# Editing a nanobody against an MmcQ/YjbR family protein

A histidine on a helix of the target, an MmcQ/YjbR family DNA-binding protein from Alphaproteobacteria, lies against the CDR2 loop of the starting nanobody. Nearby target strands and loops complete the site.

Target sequence: MTDASAQNVCFDRTALAKHLSGKFAEAPVAAGLAANGSVLEVFSSPDGTTWTIVLTQPNGATCVMASGEAWMGIKKVKKGKMS

Starting nanobody: QVQLVESGGGSVQAGGSLRLSCAASGYTSSRANMAWFRQAPGKGDERVAVIIIRRDLKNYADSVKGRFTISQDNAKNTVYLQMNSLKPEDTALYYCASFDLSGGVFKFNNWGQGTQVTVSS

Backbone model:
């Protein structure tokens, strides 16, 4: 049975982005397109102190999927390449 | 386990205000996200307000936007619902619930017993 407790927590994307940038200095740092047309985005502060992962559904609603601290980008190991 | 205790309910005339409290105690209370729900007689549950604690992100049902405000006091592990401009239609059992997003599952894990709000015309 579906009930009210199963609802996602969703926002207008523009309002959410303003909130995250204004209060947490978070901006998009990664994005991916899901097979159903939804867009997954990672917002992170420049130093990685805070992050928020959201999913924007095809209808435009942006739902919070996770949030946390200590975002770390994983860099590729550099080889001594010259091009 | 997290335990949630609501308080602040009561009877008030239409146009009045009440502030509900949801105090959390136990294992993970300071990091849990919180929502307020209400159940009116003969109706299903309605999620009236949600707060993502660590981002102070707040979401409201259309029926209460502009009248209700959810807020937090992390030092007391307490979430509040300030209810202004109350209407008889707001009469319900109000209860809080906690949730987290760890493990990639969005679900409410703990439920309070509720506090009654009655708004008379």
């Amino acid at each position: 049975m579906t009930d009210a407790s199963a609802q996602n927590v969703c926002f207008d994307r523009t309002a959410l982005a303003k909130h995250l940038s204004g209060k947490f200095a978070e901006a998009p740092v990664a994005a991916g397109l899901a097979a159903n047309g939804s867009v997954l985005e990672v917002f992170s502060s420049p130093d990685g102190t805070t992050w928020t992962i959201v999913l924007t559904q095809p209808n435009g609603a942006t739902c919070v999927m996770a949030s946390g601290e200590a975002w770390m980008g994983i860099k590729k190991v550099k080889k001594g390449k010259m091009s | 386990q997290v335990q949630l205790v609501e308080s602040g309910g009561g009877s008030v005339q239409a146009g009045g205000s009440l502030r509900l409290s949801c105090a959390a105690s136990g294992y993970t209370s300071s990091r849990a996200n919180m929502a307020w729900f209400r159940q009116a007689p003969g109706k299903g549950d309605e999620r009236v307000a949600v707060i993502i604690i660590r981002r102070d992100l707040k979401n409201y049902a259309d029926s209460v936007k502009g009248r209700f405000t959810i807020s937090q006091d992390n030092a007391k592990n307490t979430v509040y619902l300030q209810m202004n401009s109350l209407k008889p239609e707001d009469t319900a059992l109000y209860y809080c619930a906690s949730f987290d997003l760890s493990g990639g599952v969005f679900k409410f894990n703990n439920w309070g017993q509720g506090t009654q709000v009655t708004v008379s015309s």

Every structure and binding effect here is computed, not measured. Numbering runs sequentially along each chain, without an antibody scheme. Each edit is made on the running best, initially the starting nanobody.

## R55N

Model output for R55N in CDR2: greatly impaired binding to the target. The arginine forms a salt bridge with target E26, hydrogen-bonds to T52 and the backbones of W51 and G68, and lies against L20, F24, T50 and S67. Short, neutral asparagine probably cannot span this network, and the design has no reliable placement.

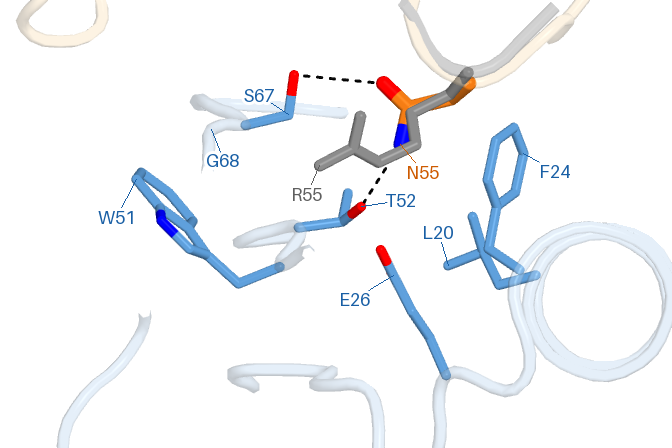
R55N, with the old side chain gray, the new one orange, and target residues including F24, E26 and T52 blue. Dashes in these pictures mark polar contacts in a single prediction; the discussion ignores those that don't recur across predictions.

## F106W

In terms of predicted binding, F106W in CDR3 makes the binder inferior to the running best. Phenylalanine rests on target Q7 and N8. Tryptophan trades Q7 for V9 and V64 and hydrogen-bonds to the V64 backbone, while binder R54 stops packing against target E69. The gains apparently do not offset the losses.

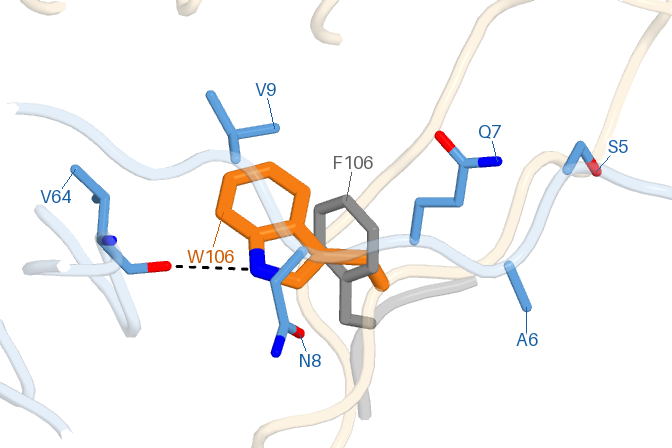
F106W beside target Q7, N8, V9 and V64.

## L57Y

Here L57Y in CDR2 sharply lowers predicted binding. Leucine nestles among target F11, L16 and H19, where a strand meets the helix. Tyrosine may be too bulky for this largely hydrophobic spot, and no dependable complex emerges.

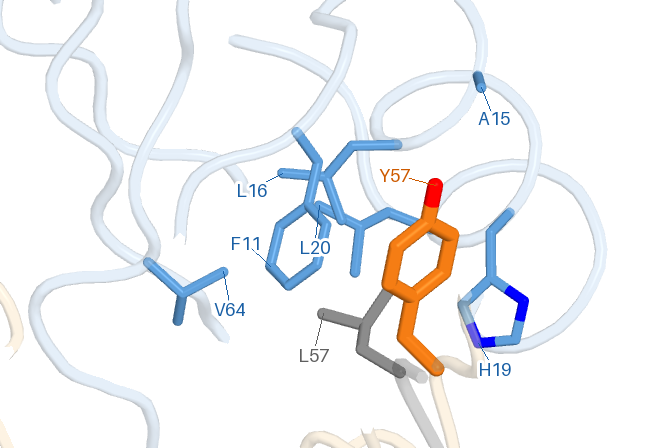
L57Y with target F11, L16 and H19.

## L57M

Model output for L57M: impaired binding. Methionine keeps leucine's partners and also reaches target V64, but binder R54 loses its packing and salt bridge with target E69. A flexible hydrophobic chain seems to fit, though less well than branched leucine.

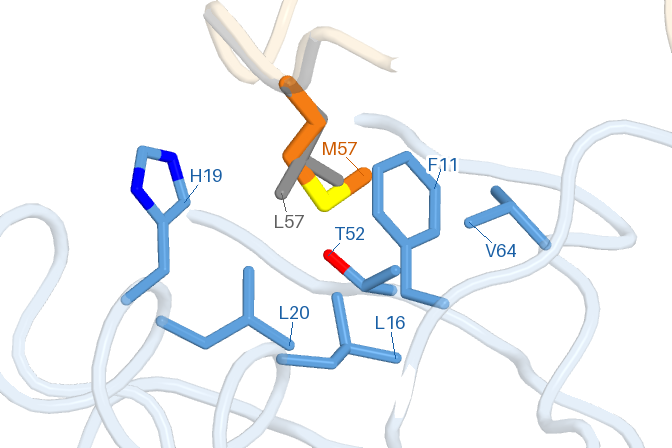
L57M among target F11, L16, H19 and V64.

## L57V

For binding the target, L57V is expected to leave the binder far inferior to the running best. Its position on the target becomes uncertain. Valine is hydrophobic but a carbon shorter, so it may fall short of target F11, L16 and H19.

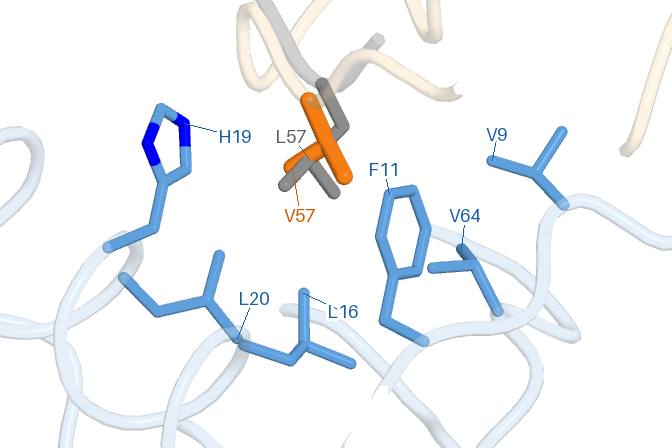
L57V near target F11, L16 and H19.

## R54F

Here R54F in CDR2 lowers modelled binding. Arginine lies along target E69 and pairs with its charge, whereas phenylalanine only grazes target F24, S67 and G68. The ring probably offers too little to replace the salt bridge.

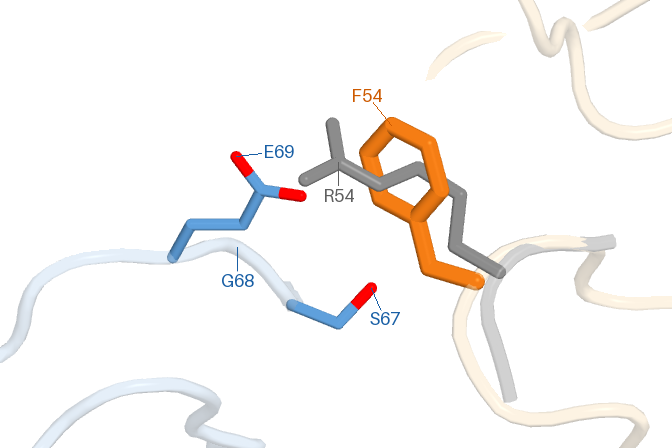
R54F beside target S67, G68 and E69.

## L57F

Model output for L57F: severely impaired binding. Leucine's fit against target F11, L16 and H19 gives way to an unsettled complex. Since phenylalanine lacks tyrosine's hydroxyl, the rigid ring is the likely problem in both designs.

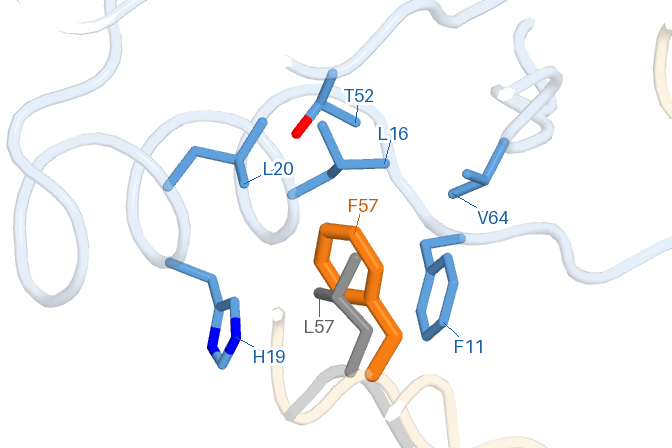
L57F with target F11, L16, H19 and L20.

## R55T

In predicted binding, R55T makes the binder far inferior to the running best. No trustworthy arrangement results. Threonine can form hydrogen bonds, but presumably lacks the reach and charge to engage target E26.

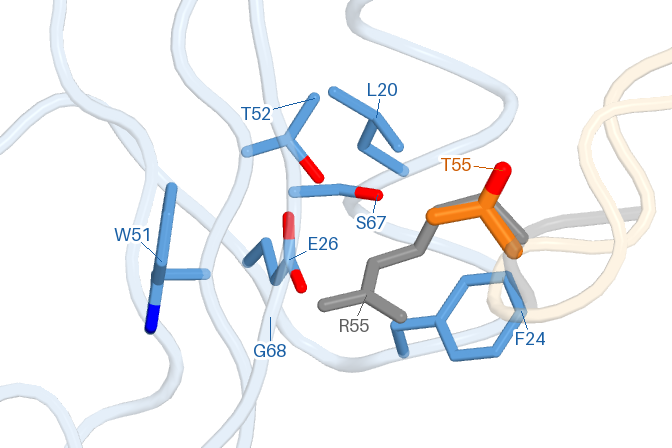
R55T near target E26, W51, T52 and G68.

## I52V

Here I52V in CDR2 lowers computed binding. Both side chains touch target V9. Binder F108 gains contact with target A4, while binder R54 loses its packing against target E69. The smaller valine may cover V9 less snugly, though the contacts do not settle the cause.

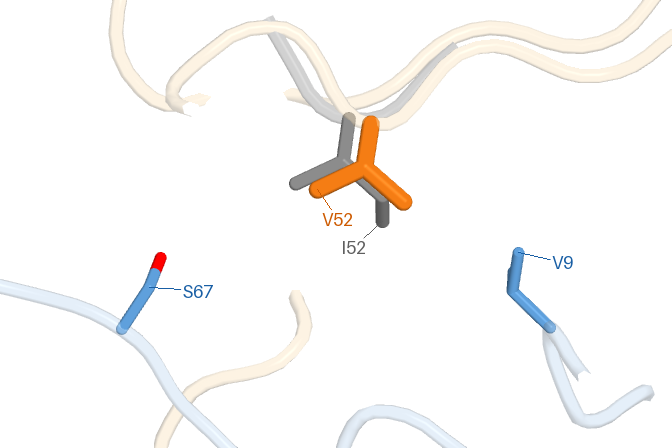
I52V with target V9 and S67.

## L101S

Model output for L101S in CDR3: essentially unaltered binding. Leucine leans on target V64 and M65, while serine merely brushes S67, and binder R54 again stops packing against target E69. The leucine's hydrophobic contact appears dispensable, but the edit is not kept.

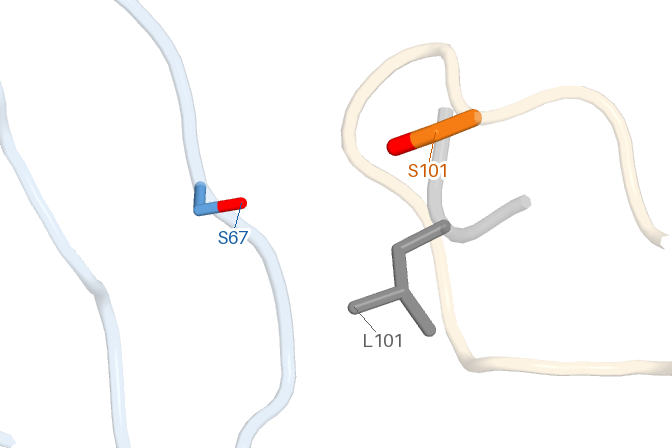
L101S near target S67, with the old binder laid onto the new pose.

## R55Y

In terms of modelled binding, R55Y leaves the binder far behind the running best. The design cannot be placed with confidence. Tyrosine is large but neutral, which suggests that bulk cannot replace arginine's charge and hydrogen-bond donors around target E26, W51, T52 and G68.

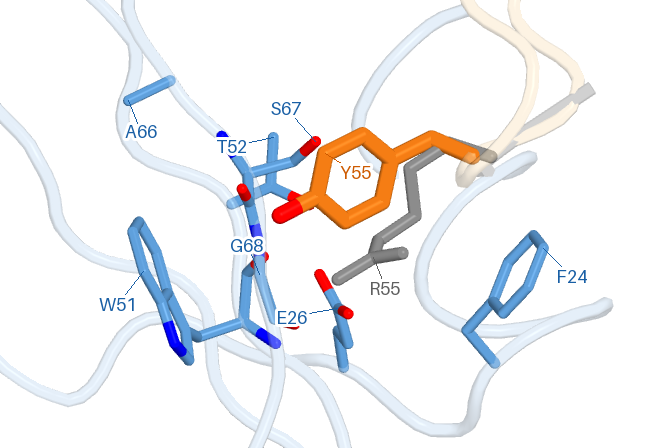
R55Y laid onto the earlier design's pose, near target F24, E26 and T52.

## K58R

Here K58R in CDR2 raises predicted binding, and this design becomes the running best. Lysine and arginine are both positive, and both only skim target F11. Neighbouring binder N59 gains packing against target V9, so the benefit may be indirect, through a small shift in CDR2.

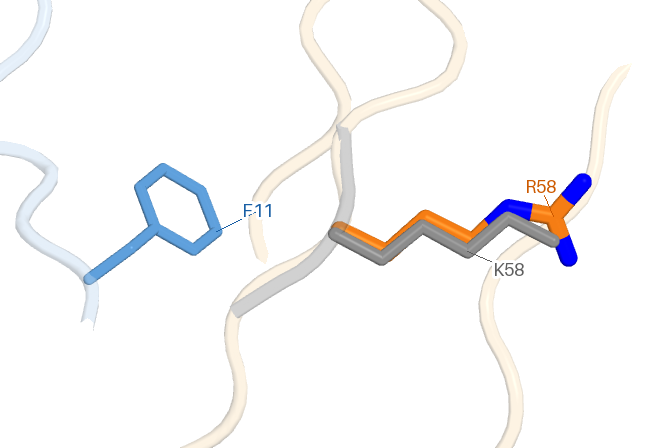
K58R beside target F11.

## D56Q

Model output for D56Q in CDR2: about the same binding as the running best. The residue's backbone still hydrogen-bonds to target H19, while its side chain exchanges a salt bridge with target K23 for contact with F24. The two may roughly balance, and the aspartate stays.

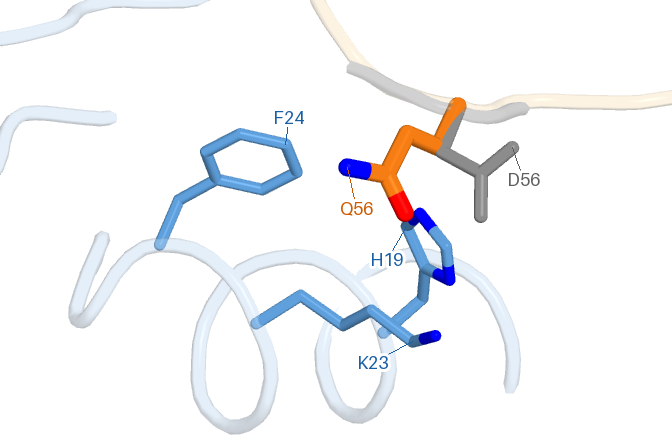
D56Q with target H19, K23 and F24.

## L57Q

As a predicted binder, the L57Q design is far inferior to the running best. It finds no convincing seat on the target. Glutamine is near leucine in size, but its polar amide probably suits the greasy surface of target F11 and L16 poorly.

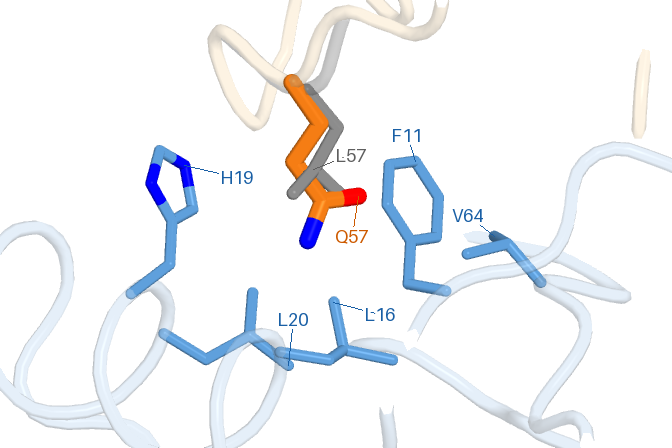
L57Q laid onto the earlier design's pose, among target F11, L16 and H19.

## G104P

Here G104P in CDR3 raises computed binding, and it joins K58R in the running best. Glycine hardly meets target M65, whereas proline sits against it. Backbone-to-backbone hydrogen bonds appear between binder G103 and target M65, and between binder F106 and target Q7. Binder R47 now hydrogen-bonds to Q7 itself, giving up its packing and backbone bond there. Proline's rigid ring may hold the loop in a shape suited to backbone pairing.

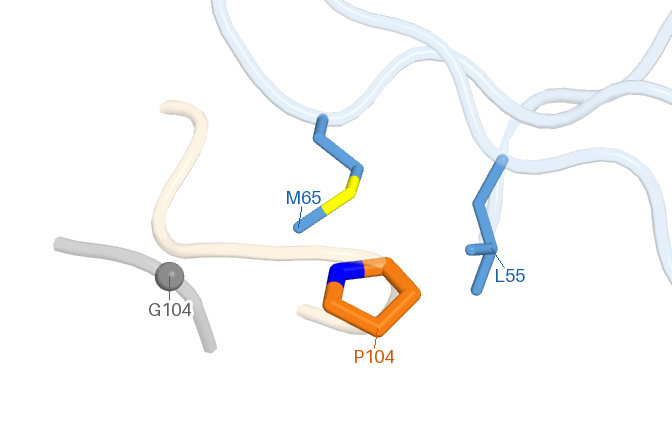
G104P near target L55 and M65, with the old binder laid onto the new pose.

## F99L

Model output for F99L in CDR3: greatly impaired binding. Phenylalanine only brushes target V9, and leucine makes no lasting contact. Binder F108 gains contact with target S5, but binder R47 and G103 lose their hydrogen bonds to target Q7 and M65, and binder N59 leaves target V9. The ring may brace the binding surface from within.

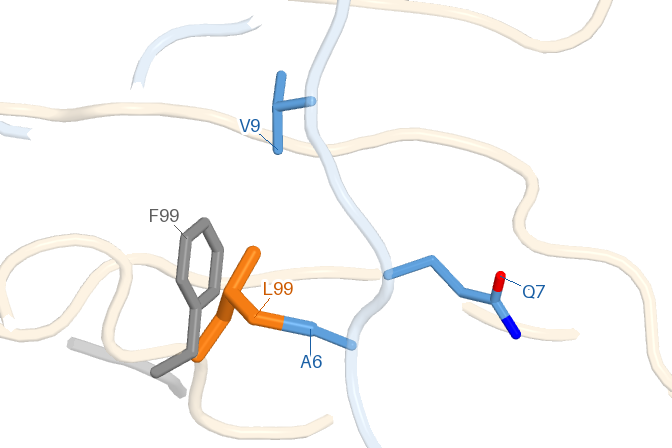
F99L near target A6, Q7 and V9.

## G103F

In expected binding, G103F in CDR3 makes the binder far inferior to the running best. Phenylalanine reaches target A66, and binder F37 picks up target A4 and S5. However, the backbone pairing with target M65 and Q7 disappears, as does the contact of binder P104 with M65. The loop may need glycine's small size or backbone freedom.

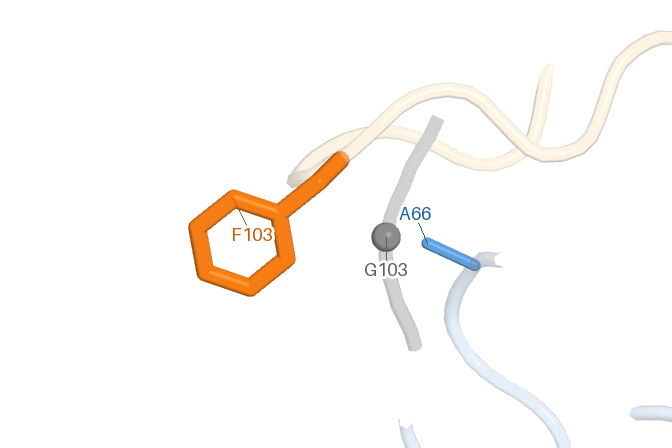
G103F beside target A66, with the old binder laid onto the new pose.

## N59Y

Here N59Y in CDR2 steeply lowers predicted binding. Asparagine touches target V9 and F11 and hydrogen-bonds to the backbone of C10. Tyrosine covers the same stretch without that bond, and binder I52 loses contact with target V9. This strand seems to favor a compact polar partner.

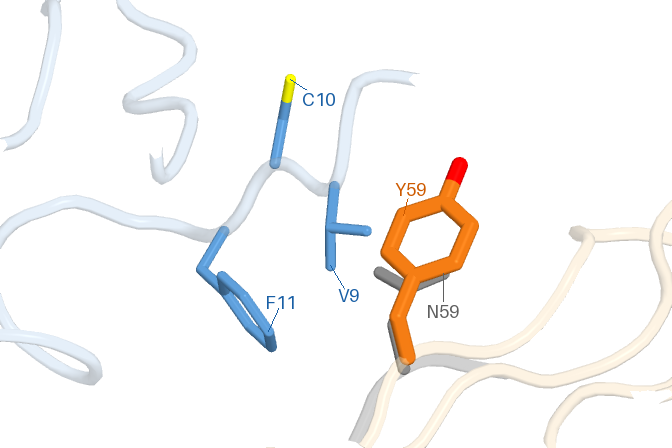
N59Y along target V9, C10 and F11.

## The resulting design

The best design carries K58R and G104P. It is predicted to bind far better than the starting nanobody, with a confidently modelled interface.

Final sequence: QVQLVESGGGSVQAGGSLRLSCAASGYTSSRANMAWFRQAPGKGDERVAVIIIRRDLRNYADSVKGRFTISQDNAKNTVYLQMNSLKPEDTALYYCASFDLSGPVFKFNNWGQGTQVTVSS

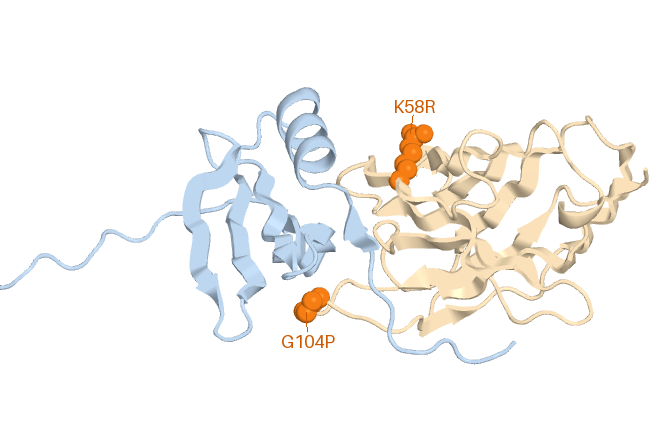
The whole final complex, with the target pale blue, the binder pale orange and the side chains from K58R and G104P as orange spheres.

## What this target wants from a binder

The predictions favor an interface anchored by CDR2. Binder position 55 wants arginine for target E26 and the nearby backbone, 57 wants leucine against target F11, L16 and H19, and 59 wants asparagine for the backbone of target C10. Isoleucine is preferred to valine at 52, and arginine to lysine at 58.

In CDR3, they favor glycine at 103 and proline at 104, with the loop backbone bonded to target M65 and Q7, and phenylalanine at 99 and 106. Binder positions 56 and 101 tolerate glutamine and serine, respectively.

The predictions argue against neutral replacements for binder R55, shorter, polar or aromatic side chains at 57, and rings at 54, 59 or 103. They also caution against trimming a residue such as binder F99 just because it scarcely touches the target.